Scientist: This site on a bacterial DUF177 domain-containing protein sets an exposed, acidic strand edge beside a helix that mixes leucines with polar residues. A binder has to satisfy backbone hydrogen bonds, match charges and cover greasy surface all at once.

The target is: MYLDLRDVSEKSERFERTYVASALTSAKEDYLVKDDVSLVFDVRKTQEKYHLVGRLVTKLDLICCRCLEAYPRSVDSAFDLLYFPQVRNNGDGEFEVEEASLAVAFYHDEEIDLGQLVREQLYLLLPMKLLCVENCLGLCPICGINLNRDNCQCSTTWHDSRLADLRSVLDKR

The starting 77-residue minibinder is: PPLRRFRFRVRWLEDGAGSDAQREAVDRMIRLASMFVQFYARYNDEPPSDARIAKFMAYLADIAREHGIELEIEAER

Folding the sequences together gives this model.
Amino acid sequence: MYLDLRDVSEKSERFERTYVASALTSAKEDYLVKDDVSLVFDVRKTQEKYHLVGRLVTKLDLICCRCLEAYPRSVDSAFDLLYFPQVRNNGDGEFEVEEASLAVAFYHDEEIDLGQLVREQLYLLLPMKLLCVENCLGLCPICGINLNRDNCQCSTTWHDSRLADLRSVLDKR
Amino acid sequence: PPLRRFRFRVRWLEDGAGSDAQREAVDRMIRLASMFVQFYARYNDEPPSDARIAKFMAYLADIAREHGIELEIEAER
């Protein structure tokens, strides 16, 4: 999943890449890629730098953190990256990364790893809490059924029975 | 408040020149940080929460640890 930079001229050129979902699915990630991954981007070379501007389109399955059900999420994400040549002999160092119109990246061996770019974009797009719907009811704490779809007879009386026993003892004294 | 920058201090735990894998890991951390700042500055309606920043910095720390890189990182608003 590489862009060969030898194919890039100093004029802006459009590239289109489509990758099968299995090429990007990893057990390490909080998502499952369900559709082909589409990259459509323009590349322009200026001296030794490459400017990539484009969009990533796919579909993910995510796991709701309350009900643990899989739910779909469509992705249509923009990226705007400036690739610099990697400098040899990087030792100890300090770096700053600040707000800019372009994200900074590095390349070597006249190629760019588009697979890594896709995985990183997908990681950054995920919200802190994965919820299938904003008001997901989650699972019953007693029987574990999905309260969004089913009802159960479990109730708050389970913890009430323990509290009621204590209250009854205090009252009879 | 909006996130202004990340500051990194990177040190190799073994050799002063770093292996190819270590250099790629540093490049990856820089790329991720710059995309993080860009996303919240350009493509998101709200700045990142402190919890989001902390989770992201932990993710970068995991990459560094996997590759024998000592990382100090600060987020500045």
């Amino acid at each position: 999943m590489y862009l060969d930079l030898r194919d890039v001229s100093e004029k802006s050129e459009r590239f289109e890449r489509t990758y099968v979902a299995s090429a990007l699915t990893s057990a390490k990630e909080d998502y499952l890629v369900k559709d082909d991954v589409s990259l459509v981007f323009d590349v322009r070379k200026t001296q030794e730098k490459y400017h990539l501007v484009g969009r990533l389109v796919t579909k993910l399955d995510l796991i709701c953190c309350r009900c643990l059900e899989a739910y779909p999420r469509s992705v249509d994400s923009a990226f705007d990256l400036l690739y610099f040549p990697q400098v040899r002999n990087n030792g100890d160092g300090e770096f700053e990364v600040e707000e800019a119109s372009l994200a900074v990246a590095f390349y070597h061996d006249e190629e760019i790893d588009l697979g890594q770019l896709v995985r990183e974009q997908l990681y950054l797009l995920l919200p802190m809490k994965l919820l299938c719907v904003e008001n997901c009811l989650g699972l019953c704490p007693i029987c574990g059924i999905n309260l969004n779809r089913d009802n159960c007879q479990c109730s708050t009386t389970w913890h009430d029975s323990r509290l009621a026993d204590l209250r009854s003892v205090l009252d009879k004294r | 408040p909006p996130l202004r920058r990340f500051r990194f201090r990177v040190r190799w735990l073994e050799d002063g020149a770093g292996s190819d894998a270590q250099r790629e890991a540093v490049d990856r951390m820089i790329r991720l940080a710059s995309m993080f700042v860009q996303f919240y500055a350009r493509y998101n309606d709200e700045p990142p929460s402190d919890a989001r920043i902390a989770k992201f910095m932990a993710y970068l720390a995991d990459i560094a640890r996997e590759h024998g890189i000592e990382l100090e990182i600060e987020a500045e608003r």

How do they fit together?

Colleague: All structures and outcomes here are computed predictions, untested by experiment. The binder's first strand pairs with the target stretch from G93 to E99. Its first helix lies across target A103, V104, E120 and L124, and its second reaches target Y123 and M128. Each variant changes the current lead, initially this starting binder.

Scientist: What do S34Q and A41V do in the first helix?

Colleague: The modelled interaction gets much weaker. Binder S34 fits against target A103 and hydrogen-bonds to the V104 backbone, whereas the longer glutamine bonds to target L102 instead. Valine keeps alanine's contact with target E99. Position 34 may need a small side chain, though the two changes aren't separated.

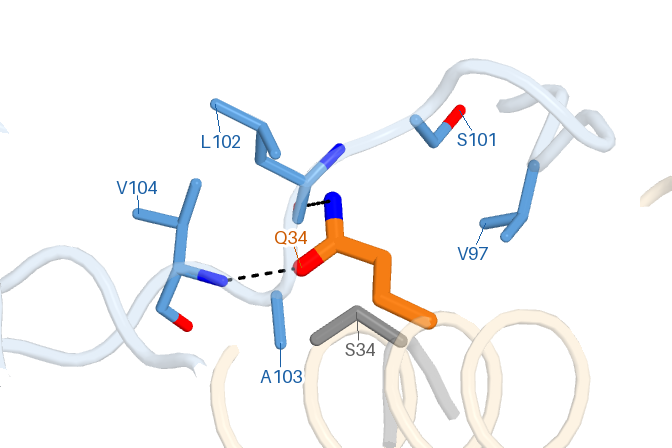
S34Q near target V97 and S101 to V104, with the old side chain gray, the new one orange and target residues blue. Here and below, any dashes link polar atoms that lie close in one sampled model; the text counts only contacts that most of the models share.

Scientist: And R4M in the strand, with F56T in the second helix?

Colleague: The prediction stays about level. Binder position 4 loses its backbone bond to target E99, and threonine gives up most of phenylalanine's contact with target Y123 and L124. Neither contact seems essential.

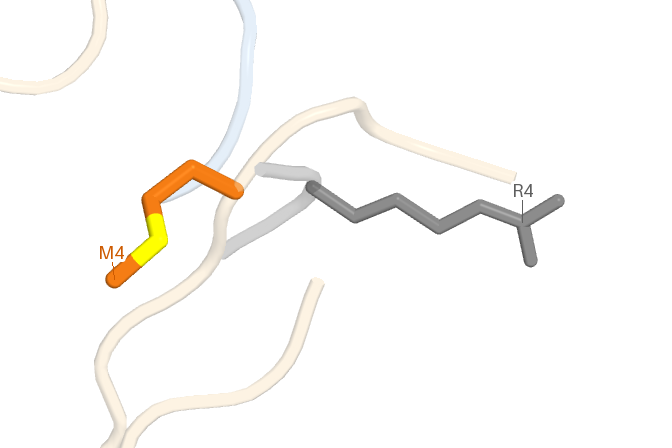
R4M, with no target residue close enough to draw.

Scientist: How about E24P and R28E in the first helix?

Colleague: That variant underperforms in silico. Proline drops the hydrogen bond to target H108 and can strain a helix. Binder position 28 trades a salt bridge with target E120 for two neighboring negative charges. Either could explain the loss.

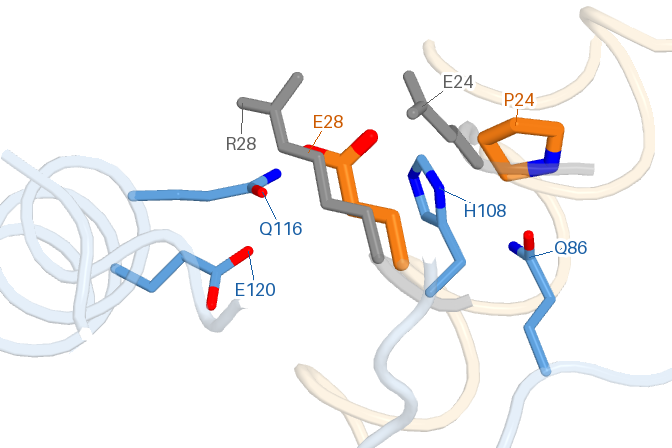
R28E and E24P with target Q86, H108, Q116 and E120.

Scientist: What about F6L in the strand and Y59R in the second helix?

Colleague: It roughly ties in the prediction. Binder position 6 bonds to target V97 through its backbone, which leucine does equally well. Arginine still rests against target Y123 and adds a salt bridge to target E29, without a net gain.

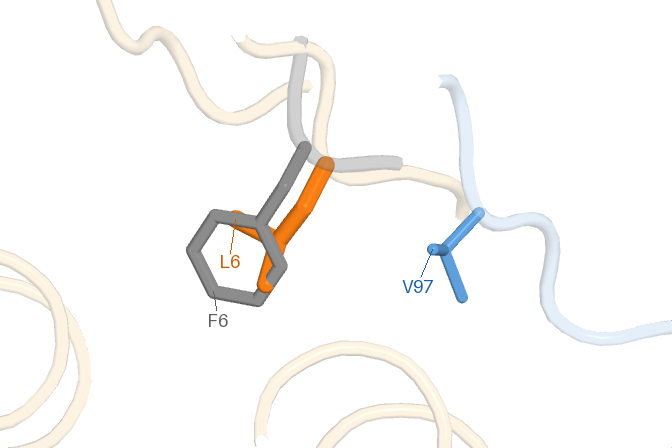
F6L beside target V97.

Scientist: And the strand changes V10N and W12Y?

Colleague: The modelled interaction is essentially unchanged. Asparagine loses valine's packing against target F95, but tyrosine covers target G91 as tryptophan does. The backbone bonds to target G93 and D92 survive, which may explain the tolerance.

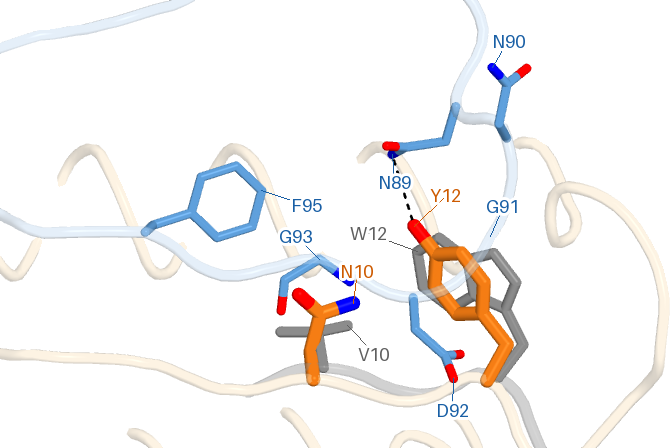
V10N and W12Y with target N89 to G93 and F95.

Scientist: What happens with A17N in the loop and A41N in the first helix?

Colleague: Little moves in silico. Binder position 17 only grazes the target loop around N90 with either side chain, and position 41 loosens its contact with target E99. Both look peripheral.

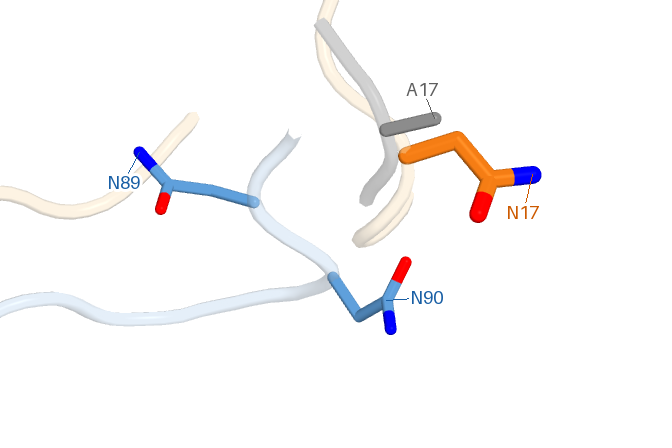
A17N near target N89 and N90.

Scientist: Suppose F6L comes with R52K in the second helix?

Colleague: The predicted result is about even. The strand again keeps its bond to target V97. Lysine, long and positive like arginine, preserves the contact with target M128 and adds a hydrogen bond to the target L126 backbone.

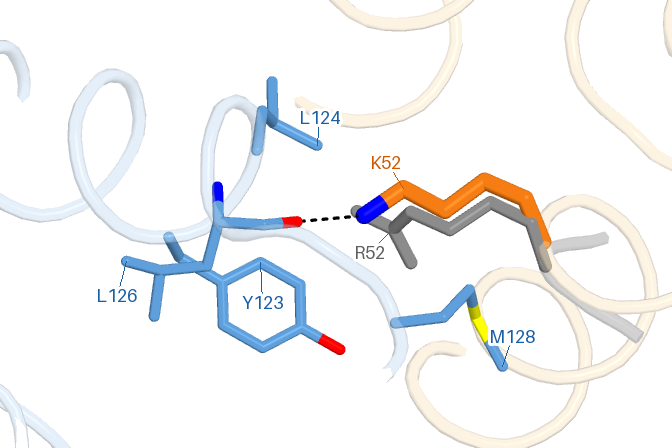
R52K with target Y123, L124, L126 and M128.

Scientist: What about L32K and V37G in the first helix?

Colleague: They come out far behind in the prediction. Binder L32 normally lies against target E120 and L124, and V37 against target E99. The variant can't be placed reliably, so its contacts are unknown. Putting charge into a greasy contact could hurt, as could loosening the helix with glycine.

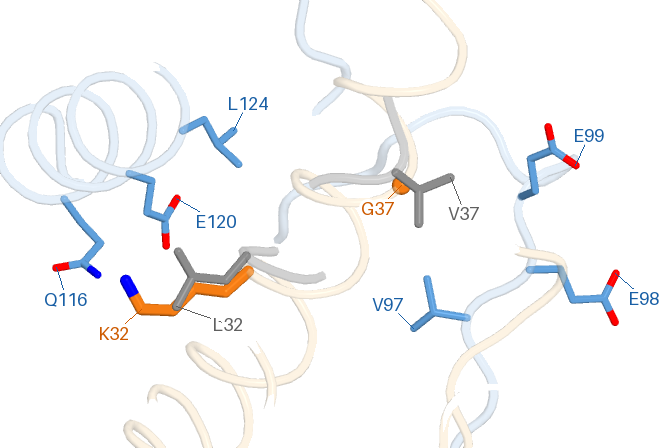
L32K and V37G with target V97 to E99, Q116, E120 and L124.

Scientist: And R52E together with Y59R?

Colleague: The modelled interaction becomes far weaker. Glutamate largely leaves target M128, while binder R59 still meets target Y123, here without the E29 bridge. Since Y59R is tolerated alongside F6L, the charge reversal at 52 is the likelier cause.

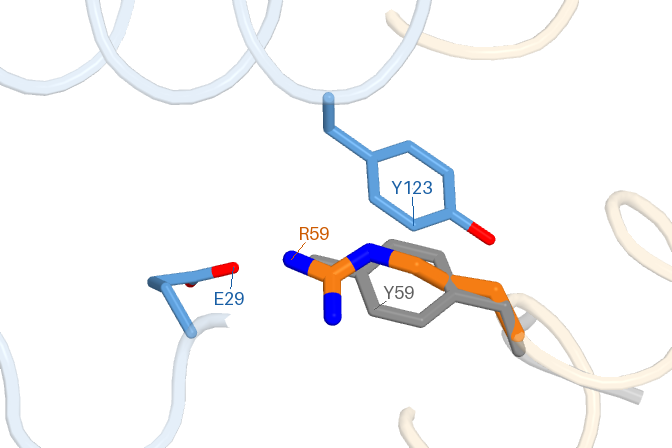
Y59R with target E29 and Y123.

Scientist: How do E24A and Q38N fare in the first helix?

Colleague: They underperform heavily in silico. Alanine loses the contact with target H108. Binder Q38 bridges the backbones of target D80 and S101, while the shorter asparagine bonds to target A100 instead. Reach may matter, but either change could be responsible.

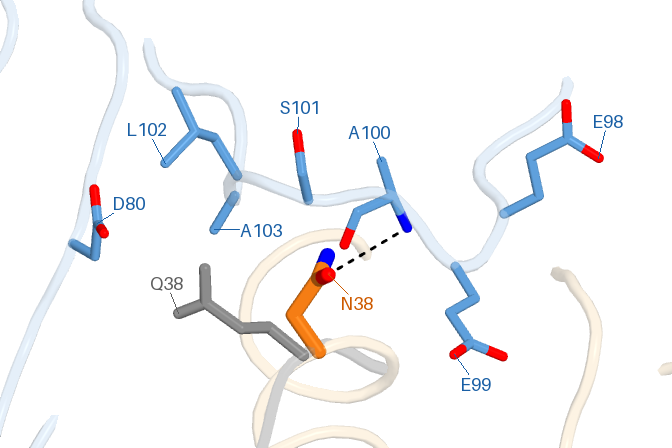
Q38N with target D80 and E98 to A103.

Scientist: What if E24A is paired with R52I?

Colleague: That also falls far behind in the prediction. The target H108 contact goes again, and the shorter, branched isoleucine scarcely reaches target M128. Every variant replacing binder E24 has lost ground, but each carries another plausible cause.

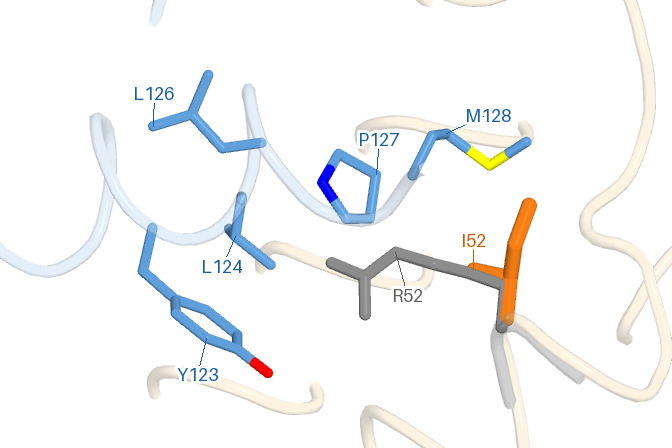
R52I with target Y123, L124 and L126 to M128.

Scientist: And V10I in the strand, with R23Q in the first helix?

Colleague: The modelled interaction gets stronger, and this becomes the current lead. Binder R23 only skims the target loop, whereas glutamine settles against target Q86 and R88 and bonds to the N89 backbone. Removing a positive charge near target R88 may help. The strand pairing also shifts, with binder I10 bonding to target F95 in place of G93, so the credit can't be assigned.

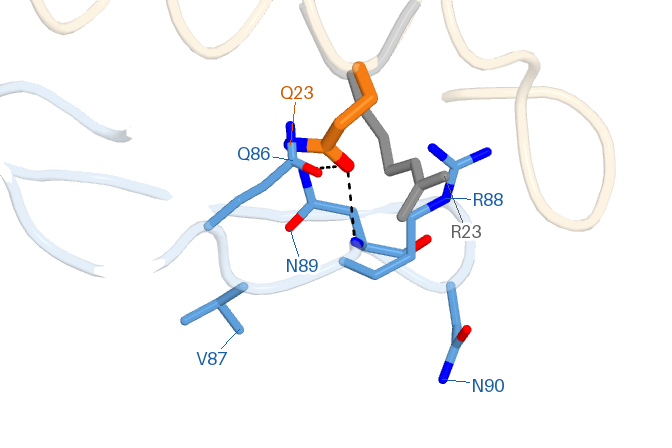
R23Q beside target Q86 to N90.

Scientist: On that lead, what about V26I in the first helix and K55Y in the second?

Colleague: The prediction is much the same. Binder position 26 sits at the fringe of target N89, and isoleucine adds only a glancing contact with target F95. Tyrosine takes over lysine's place against target M128, suggesting that this contact needs no charge.

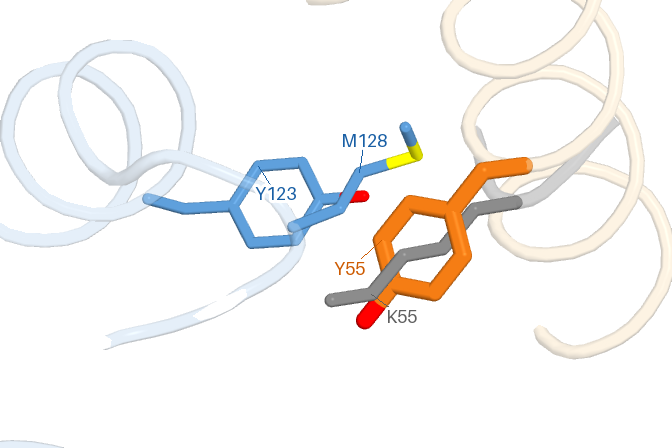
K55Y with target Y123 and M128.

Scientist: What do V37L and F39R do in the first helix?

Colleague: They come out ahead in the prediction and join the current lead. Leucine keeps valine's contacts with target V97 and E99 and adds E98. Binder F39 has no consistent partner, but arginine lies along target L124 and L125 and hydrogen-bonds to target S77 and Q121, a mixed surface suited to its hydrocarbon stem and polar tip. The original strand pairing also returns. Any of these could contribute.

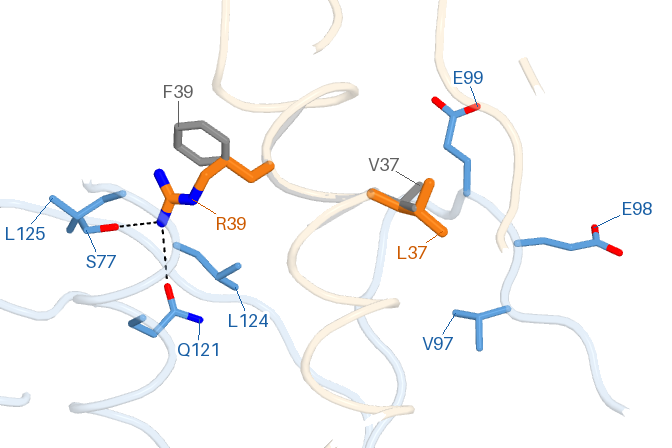
V37L and F39R with target S77, V97 to E99, Q121, L124 and L125.

Scientist: And L32V with R39H in that helix?

Colleague: It performs about equally in silico, so the current lead stays. Valine keeps target E120 but loses L124, and histidine drops arginine's hydrogen bonds and hardly meets target L125. The contacts don't explain the tie, which cautions against crediting binder R39 alone for the earlier gain.

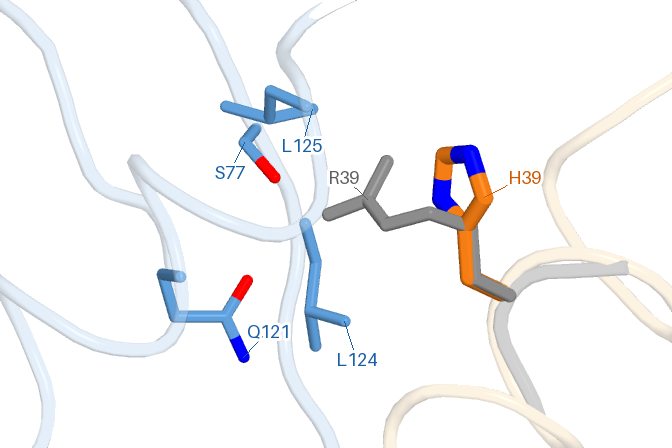
R39H with target S77, Q121, L124 and L125.

Scientist: Which design is best overall?

Colleague: The one carrying V10I, R23Q, V37L and F39R, which outperforms the start in silico and has a confidently predicted interface.

Its sequence is: PPLRRFRFRIRWLEDGAGSDAQQEAVDRMIRLASMFLQRYARYNDEPPSDARIAKFMAYLADIAREHGIELEIEAER

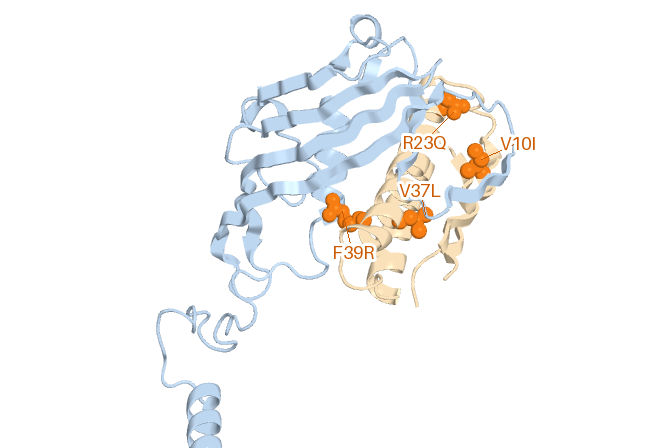
The final complex, with the target pale blue, the binder pale orange and the side chains changed from the start as orange spheres.

Scientist: So what does this target want from a binder?

Colleague: The predictions favor a strand paired with target G93 to E99, with arginines facing its acidic residues. Side chains at binder positions 4, 6, 10 and 12 have some freedom, probably because the backbone does much of the work.

In the binder's first helix, they favor nonpolar residues at 32 and 37, small polar S34, long polar Q38, and E24 kept together with a positive residue at 28 facing target E120. The case for E24 is less clear, since it has no steady target contact in the final design. Binder I30, R31, M35 and R42 also supply packing or salt bridges, though no variant probes them. In the second helix, a long positive residue at 52 appears to suit the surface near target M128.

The predicted gains come with neutral Q23 at the target loop plus I10, and with the larger L37 plus R39. The predictions disfavor variants that enlarge 34, shorten 38, replace E24, put acid at 28 or 52, or combine lysine at 32 with glycine at 37. Because every change comes in a pair, each single-position preference remains an inference.